The target is the Stage 0 sporulation protein A homolog from Syntrophomonadaceae, possibly a single domain of it.

Target sequence: MATVLILEDENYTLEFLELLVGKHPLVNQVIAVNNSKSAVKAAKDYLPRVALLDIELGPDDSLNGIQTAKMISRVSPQTFCVFLTGYGQYALDAYSVHPYDFLLKPIQKEKLTDLLTEIISNNNMRTNNKIALKLREGMLLLSPDLIACIEKDGKKSILHTDQGKYEINYNLNELESLLPEQFVRAHNSYIINTAKILMIKYTSSRSYQVILENCPVTVLMNRKKYEEYKRLFEPI

Starting binder: MKYGKLTYEIKDDRIYVYASSGELVLEFESENREALELAGEIVEAYPDSDDIDRVRNIILAAFRFFFGE

The predicted pose of the binder on its target:
């Protein structure tokens, strides 16, 4: 059973979508809003499983649906955003927010219904966050939240996790482009997960020691790197 | 309620919507049988309506959304 958020600026379309989605057997709550501010607030307040977002919003709205999805991702990161649009050119722009799916109008009723079933019936919020990394003997599937840091090992890398170390056939440059924003290249030999930073010690005016949760590896950042990323861990 | 409980009939390429009195109050044509069936579902969701224009506009919005208008 799930909560679905719908953002659509045309009120008759919004009313129809609320009716259709509300009849879905796995949906127990629909939050229908007609502007971007209300959508972001509803996402924060209700933490919906799915957000159905029309990309084009009315002229009085300060945001389009893509910008709205970016804000929703910040306040409700587990929400699966699905774009609904009649304009194929937005598909390229929409990839910048990594939506779950992108549906072009006219949408088949069964396709929308089946998509909702797929998202809701699978306990996939945990599994959709996993990344797949190729190993020599198979594949490693893990949540990024388990990774404290990644260490250079020649042409390969070592992932340091709560469950141990894994050698992977990727270099740090490749990983930098594949990993979520919370991962930063803190050193030529290290990528760190900023969500796993336990402490930053000031060892000198030019050197900062990063201590990571449940990880024996410490990383030294120079002042330039610290200044580059400091907004990600500024104290309150 | 001005129109009472709405009923409908799909026949050929048309859907006919009737007030409780039997008066024809809405009529739509589509070559797409799925569109006509969707219109029927919408009528069922709004069984008593004082505002028949609202029901019309919701059906037209659904036709645009799913079938390209």
């Amino acid at each position: 059973m799930a909560t679905v958020l719908i953002l659509e600026d045309e009120n008759y379309t919004l009313e129809f979508l609320e009716l259709l989605v509300g009849k879905h057997p796995l949906v127990n709550q629909v939050i229908a809003v007609n502007n971007s501010k209300s959508a972001v607030k509803a996402a924060k307040d209700y933490l919906p499983r799915v957000a159905l977002l029309d990309i084009e919003l009315g002229p009085d709205d300060s945001l389009n649906g893509i910008q709205t999805a970016k804000m929703i991702s910040r306040v409700s990161p587990q929400t699966f955003c699905v774009f609904l649009t009649g304009y194929g050119q937005y598909a390229l722009d929409a990839y910048s927010v990594h939506p779950y799916d992108f549906l072009l109008k006219p949408i088949q009723k069964e396709k929308l219904t089946d998509l909702l079933t797929e998202i809701i019936s699978n306990n996939n919020m945990r599994t959709n966050n996993k990344i797949a990394l190729k190993l020599r003997e198979g594949m490693l599937l893990l949540s990024p939240d388990l990774i404290a840091c990644i260490e250079k090992d020649g042409k390969k890398s070592i992932l340091h996790t709560d469950q141990g170390k894994y050698e992977i056939n990727y270099n740090l440059n490749e990983l930098e482009s594949l990993l979520p924003e919370q991962f930063v290249r803190a050193h030529n030999s290290y990528i760190i997960n900023t969500a796993k930073i336990l402490m930053i010690k000031y060892t000198s005016s030019r050197s900062y020691q990063v201590i990571l949760e449940n990880c024996p590896v410490t990383v030294l950042m120079n002042r330039k790197k610290y200044e580059e990323y400091k907004r990600l861990f500024e104290p309150i | 309620m001005k129109y009472g409980k709405l009923t409908y009939e799909i026949k050929d390429d048309r859907i006919y919507v009737y007030a409780s009195s039997g008066e024809l109050v809405l009529e739509f044509e589509s070559e797409n049988r799925e569109a006509l069936e969707l219109a029927g579902e919408i009528v069922e969701a709004y069984p008593d309506s004082d505002d028949i224009d609202r029901v019309r506009n919701i059906i037209l919005a659904a036709f645009r959304f799913f079938f390209g208008e």

All structures and outcomes here are computed predictions, unverified by experiment.

The first trial is Arg64→Lys, in the binder's second helix, where arginine only grazes the target's Glu10. The predicted interface becomes neither stronger nor weaker, so the starting design remains the template. Lysine brushes the target's Pro106 instead, and probably makes little difference because it keeps the positive charge.

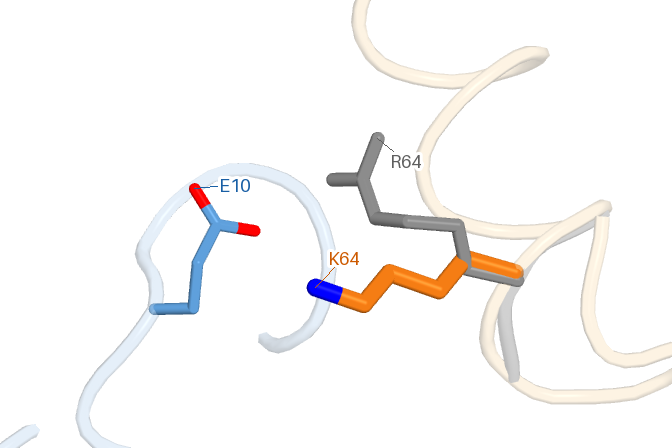
Arg64→Lys beside the target's Glu10, with the old side chain gray, the new one orange and target residues blue. The close-ups each come from a single predicted structure, whose polar contacts are dashed; the text follows the consensus of the predictions, so the two can differ.

Ala62→Lys + Phe66→Met alters two second-helix residues that lie against the target's Phe16; Phe66 also contacts its Leu20, Ile107, Gln108 and Lys109. The computed verdict is a large loss. The variant cannot be placed reliably on the target. A long, charged lysine may not fit this hydrophobic site, though the trial does not separate the substitutions.

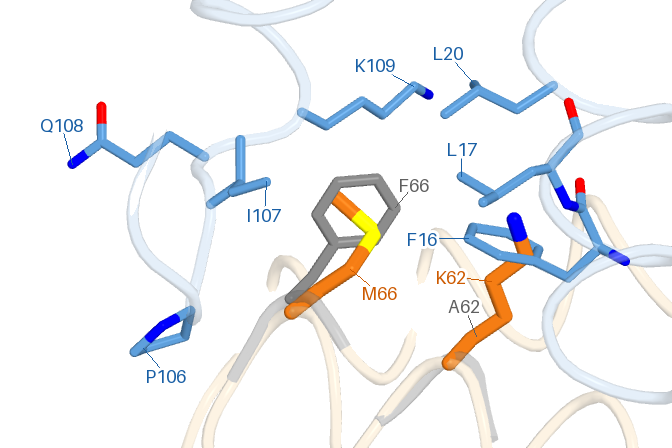
Ala62→Lys + Phe66→Met, overlaid on the template's pose, near the target's Phe16, Leu20 and Ile107.

Ile58→Arg replaces a second-helix residue resting on the target's Glu15 and Phe16. Set against the template, the variant is a weaker predicted binder. Its position on the target is uncertain, and the aromatic ring likely needs a nonpolar neighbor more than the glutamate needs another positive charge.

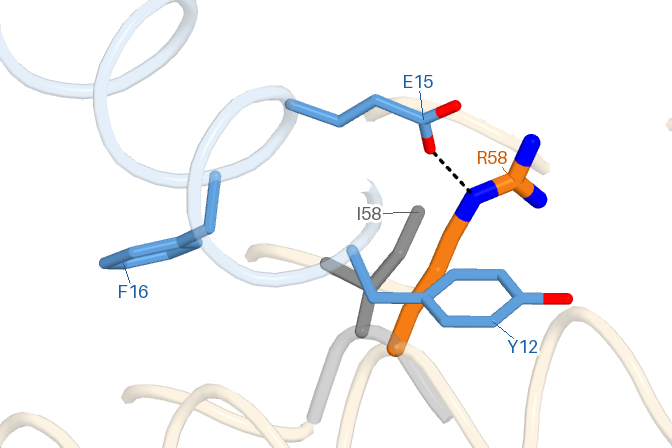
Ile58→Arg with the target's Tyr12, Glu15 and Phe16.

Glu41→Ala changes a first-helix residue that forms a salt bridge with the target's Lys109. The modelled interface weakens. Alanine hardly reaches the target's Lys23, and the binder's Ala45 leaves the target's Leu19. New packing by the binder's Leu38 and Ala61 apparently cannot make up for the lost charge pair.

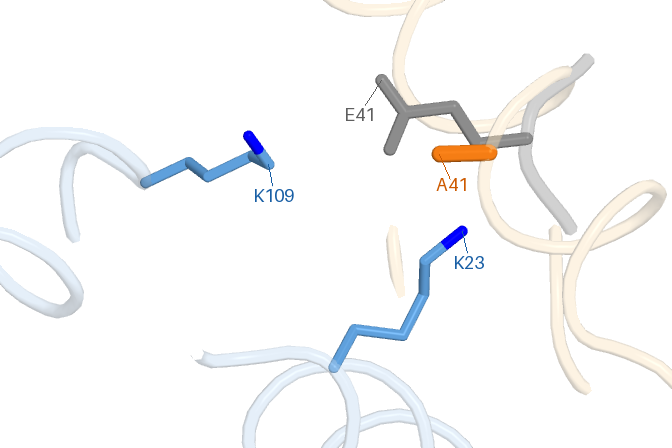
Glu41→Ala with the target's Lys23 and Lys109.

In Arg54→Met + Ile58→Val, both on the second helix, the original arginine pairs with the target's Glu15 and the isoleucine contacts its Glu15 and Phe16. The prediction is neutral. Valine keeps both contacts, while methionine only skims the target's Tyr12 and Glu15. The salt bridge may be dispensable, or its loss offset as the binder's Glu34 stops crowding the target's like-charged Glu110.

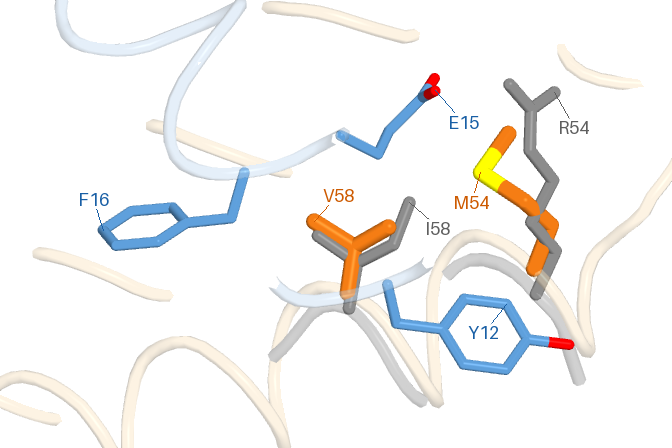
Arg54→Met + Ile58→Val with the target's Tyr12, Glu15 and Phe16.

Leu38→Met + Phe67→Tyr involves a first-helix leucine against the target's Phe16 and a second-helix ring just touching its Pro106. This variant is expected to bind about as well as the template, which stays. Methionine retains the contact and also reaches the target's Lys109, while tyrosine remains peripheral. Both plausibly preserve enough of the original chemistry.

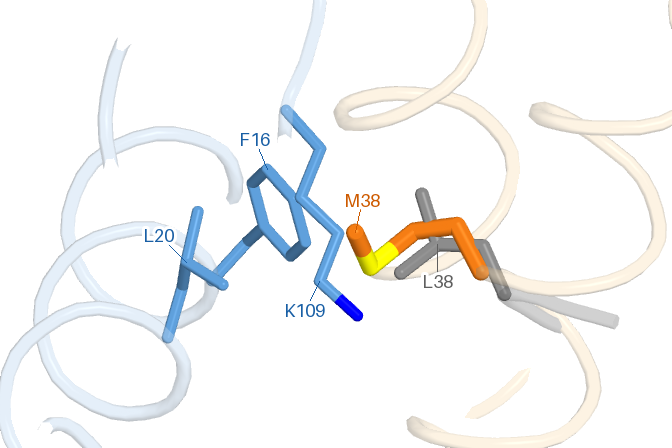
Leu38→Met with the target's Phe16, Leu20 and Lys109.

Phe65→Leu acts on a second-helix residue nestled among the target's Thr13, Leu17, Leu84, Lys105 and Ile107, with a backbone hydrogen bond to that Ile107. The predicted interface becomes much stronger, and the variant is the new template. Leucine keeps the backbone bond and trades the target's Leu84 for its Phe16. Elsewhere, the binder's Asn57 loses a hydrogen bond to the target's Tyr12, and the Glu34 charge repulsion disappears. The smaller side chain probably seats better in this pocket.

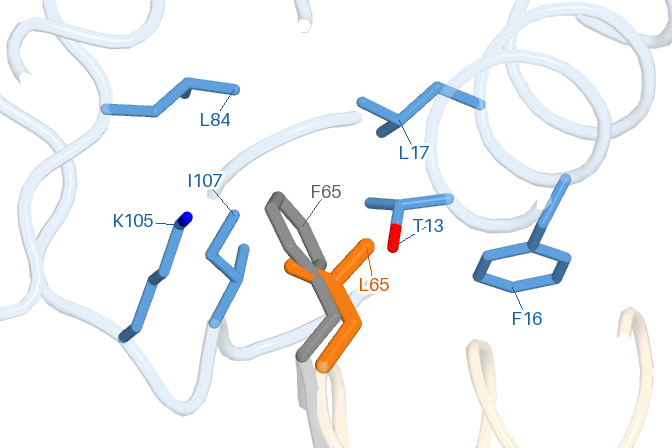
Phe65→Leu among the target's Thr13, Phe16, Leu17, Leu84, Lys105 and Ile107.

Ala61→Gln enlarges a second-helix residue that sits against the target's Tyr12 and Thr13. The computed result is a loss. Glutamine adds contact with the target's Glu10 and a hydrogen bond to its Thr13, so the contacts do not explain this; crowding or burial of the polar amide may.

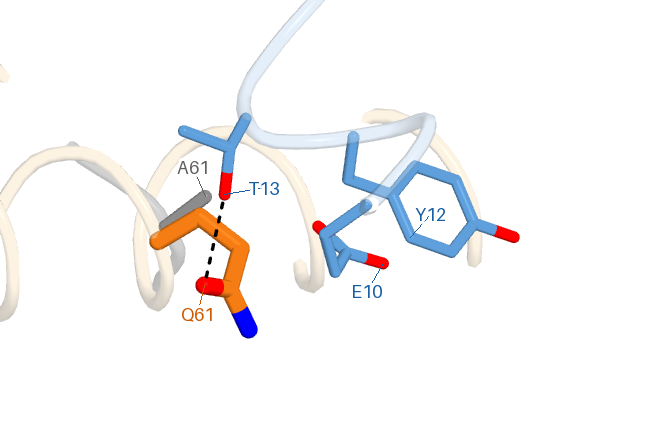
Ala61→Gln with the target's Glu10, Tyr12 and Thr13.

Tyr46→Asn replaces a first-helix residue that, in this template, hydrogen-bonds to the target's Glu15. The variant is predicted to bind more weakly. Asparagine makes no lasting contact with the target. Being short, polar and a poor helix former, it may suit this position badly, quite apart from the missing bond.

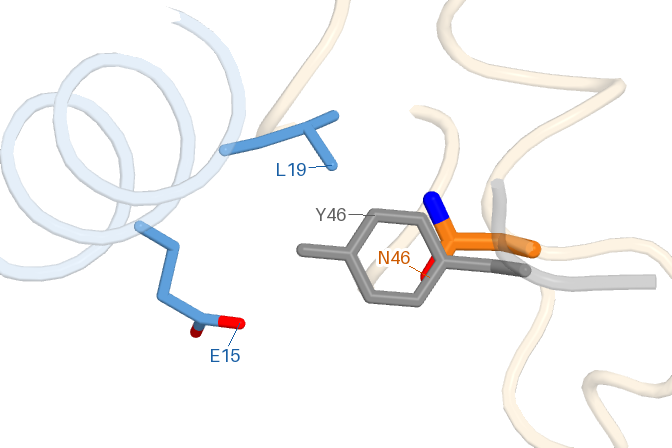
Tyr46→Asn with the target's Glu15 and Leu19.

Leu38→Asp puts a charge where the first helix meets the target's Phe16. The modelled interface grows weaker. Aspartate forms a salt bridge with the target's Lys109, and the binder's Glu41 gains one with its Lys23, but position 38 leaves the ring and the binder's Tyr46 loses its hydrogen bond. Since methionine was tolerated, nonpolar cover for the ring seems worth more than extra charge pairs.

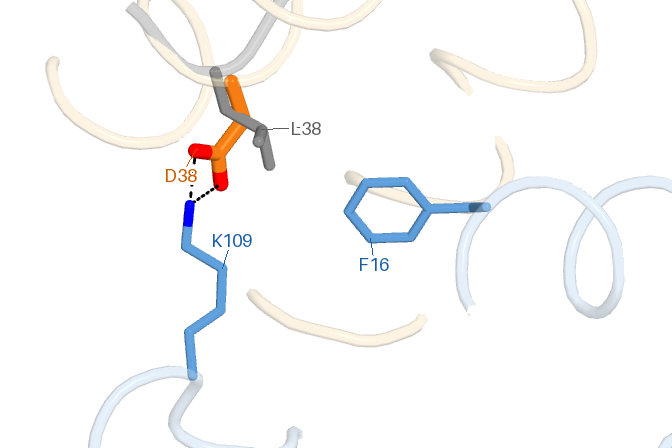
Leu38→Asp with the target's Phe16 and Lys109.

Arg64→Ile revisits the second-helix arginine, which now forms a salt bridge with the target's Glu10. The predicted verdict is a loss. Isoleucine merely brushes the target's Pro106, although the binder's Asn57 regains its hydrogen bond. Together with the neutral lysine trial on the earlier template, this suggests that positive charge helps here.

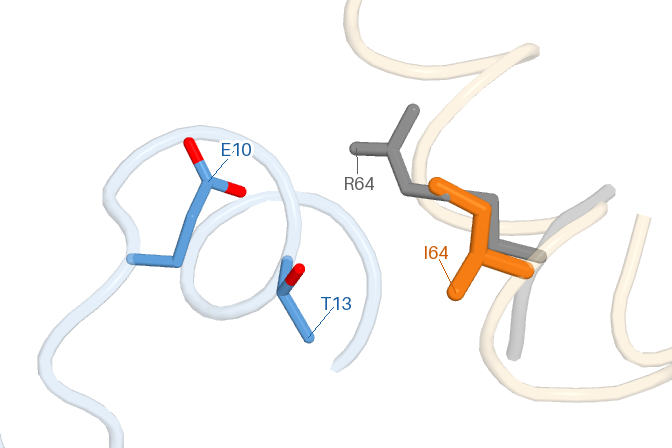
Arg64→Ile with the target's Glu10 and Thr13.

Glu31→Asp shortens a binder loop residue that has no persistent contact with the target. The variant and the template are equivalent in predicted binding, and the template stays. Aspartate is also out of reach and carries the same charge, which likely explains the result.

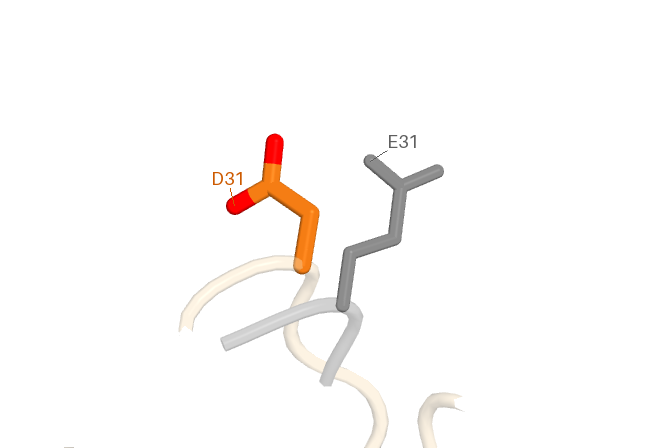
Glu31→Asp, with no target residue near enough to show.

Tyr46→Leu + Pro47→Arg replaces the first-helix tyrosine bonded to the target's Glu15 and the adjoining loop proline, which makes no regular target contact. The interface is predicted to strengthen, and both substitutions enter the template. Neither new residue touches the target consistently, so the contacts offer no explanation, and neither can be credited alone. The tyrosine's hydrogen bond appears unnecessary; the pair may instead benefit the binder's own structure.

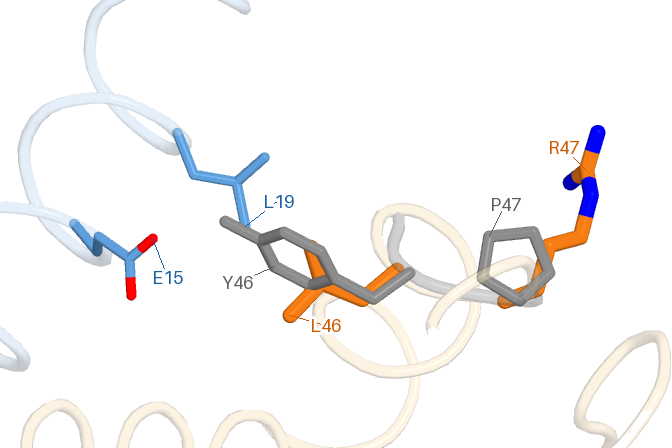
Tyr46→Leu + Pro47→Arg with the target's Glu15 and Leu19.

Ala62→Pro changes the small second-helix residue facing the target's Phe16. The computed verdict is a large loss. Proline still contacts the ring, but the binder's Ala61 shifts off the target's Tyr12 and onto its Phe16. Proline cannot donate a backbone hydrogen bond and probably distorts the helix, a cost that new contacts by the binder's Glu41 and Leu46 do not cover.

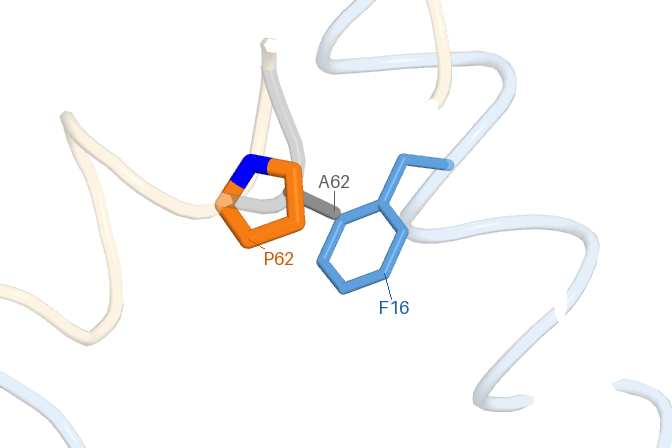
Ala62→Pro with the target's Phe16.

Leu65→Pro replaces the leucine lodged among the target's Phe16, Leu17, Lys105 and Ile107 and backbone-bonded to the last of these. The variant is a far weaker predicted binder than the template. No reliable bound arrangement emerges. Proline likely both underfills the pocket and disturbs the backbone geometry that the hydrogen bond requires.

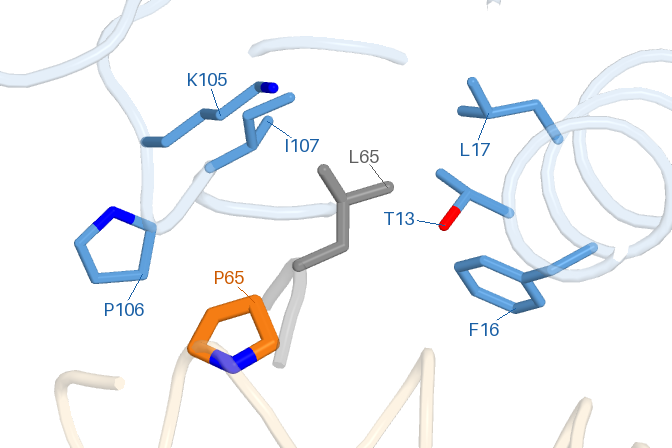
Leu65→Pro, overlaid on the template's pose, near the target's Phe16, Leu17, Lys105 and Ile107.

Phe66→Met, this time alone, replaces the second-helix ring against the target's Phe16, Leu20, Ile107 and Lys109. The modelled interface strengthens, and the variant becomes the template. Methionine keeps these partners, while the binder's Glu41, Leu46 and Ile58 gain the target's Lys23, Leu19 and Tyr12, respectively. A flexible side chain may let both helices settle closer. This points to Ala62→Lys as the cause of the earlier paired loss, although the template has since changed.

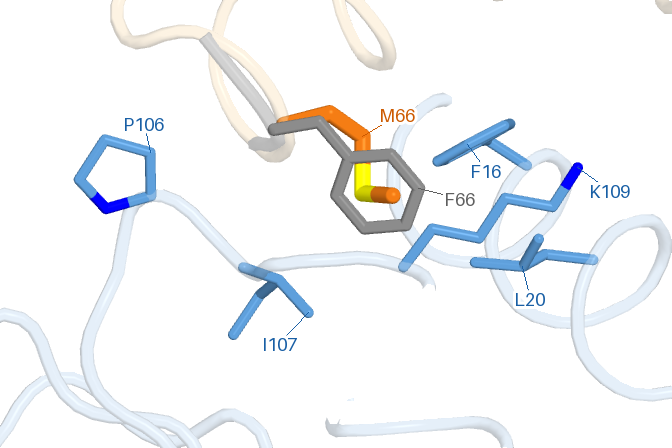
Phe66→Met with the target's Phe16, Leu20, Pro106, Ile107 and Lys109.

Asn57→Met alters a second-helix residue lying against the target's Tyr12. The computed verdict is neutral, leaving the template unchanged. Methionine rests on the same ring, and the binder's Leu65 picks up the target's Thr13. The position seems to accept either a polar or a nonpolar side chain.

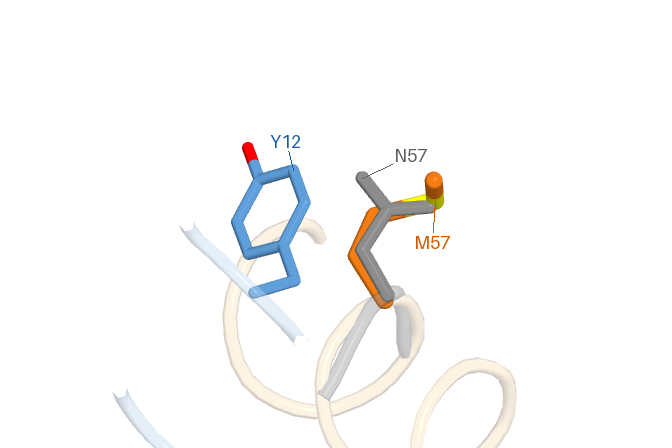
Asn57→Met with the target's Tyr12.

Ala62→Pro is tried on the template carrying Met66, where the alanine still faces the target's Phe16. The variant is again predicted to bind far more weakly. Proline keeps that contact and the binder's Ala61 again leaves the target's Tyr12, supporting helix distortion as the likely cause.

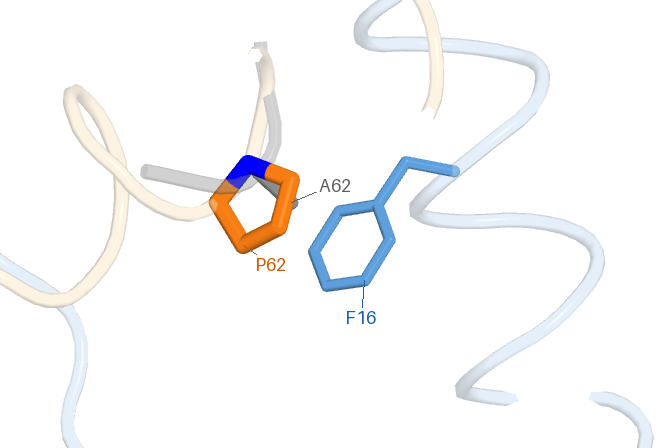
Ala62→Pro beside the target's Phe16.

The best design carries Tyr46→Leu + Pro47→Arg + Phe65→Leu + Phe66→Met. Its interface is modelled with confidence, and it is predicted to bind far better than the starting design.

Final binder: MKYGKLTYEIKDDRIYVYASSGELVLEFESENREALELAGEIVEALRDSDDIDRVRNIILAAFRLMFGE

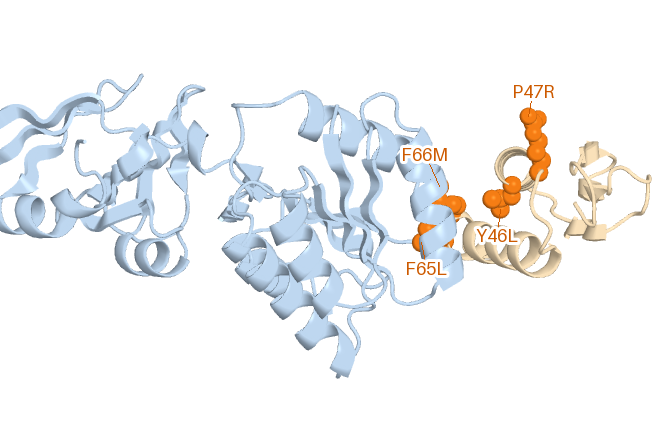
The final complex, with the target pale blue, the binder pale orange and the substituted side chains as orange spheres.

The predictions favor a binder that surrounds the target's Phe16 with nonpolar side chains, here Leu38, Ile42, Ile58, Ala62, Leu65 and Met66. At binder position 65 they prefer leucine to phenylalanine, with the backbone hydrogen bond to the target's Ile107 intact. At position 66 they prefer methionine, covering the target's Leu20 and Ile107. Alanine suits binder positions 61 and 62, while position 57 is more permissive. Leu46, lying against the target's Leu19, is supported only in combination with Arg47.

Around this core, they favor an acidic residue at binder position 41, facing the target's Lys23 and Lys109, and a basic one at 64, facing its Glu10. The salt bridge from the binder's Arg54 appears less important. They disfavor charged side chains against the target's Phe16, even when a new salt bridge forms, as well as glutamine at binder position 61, asparagine at 46 and, especially, proline at 62 or 65.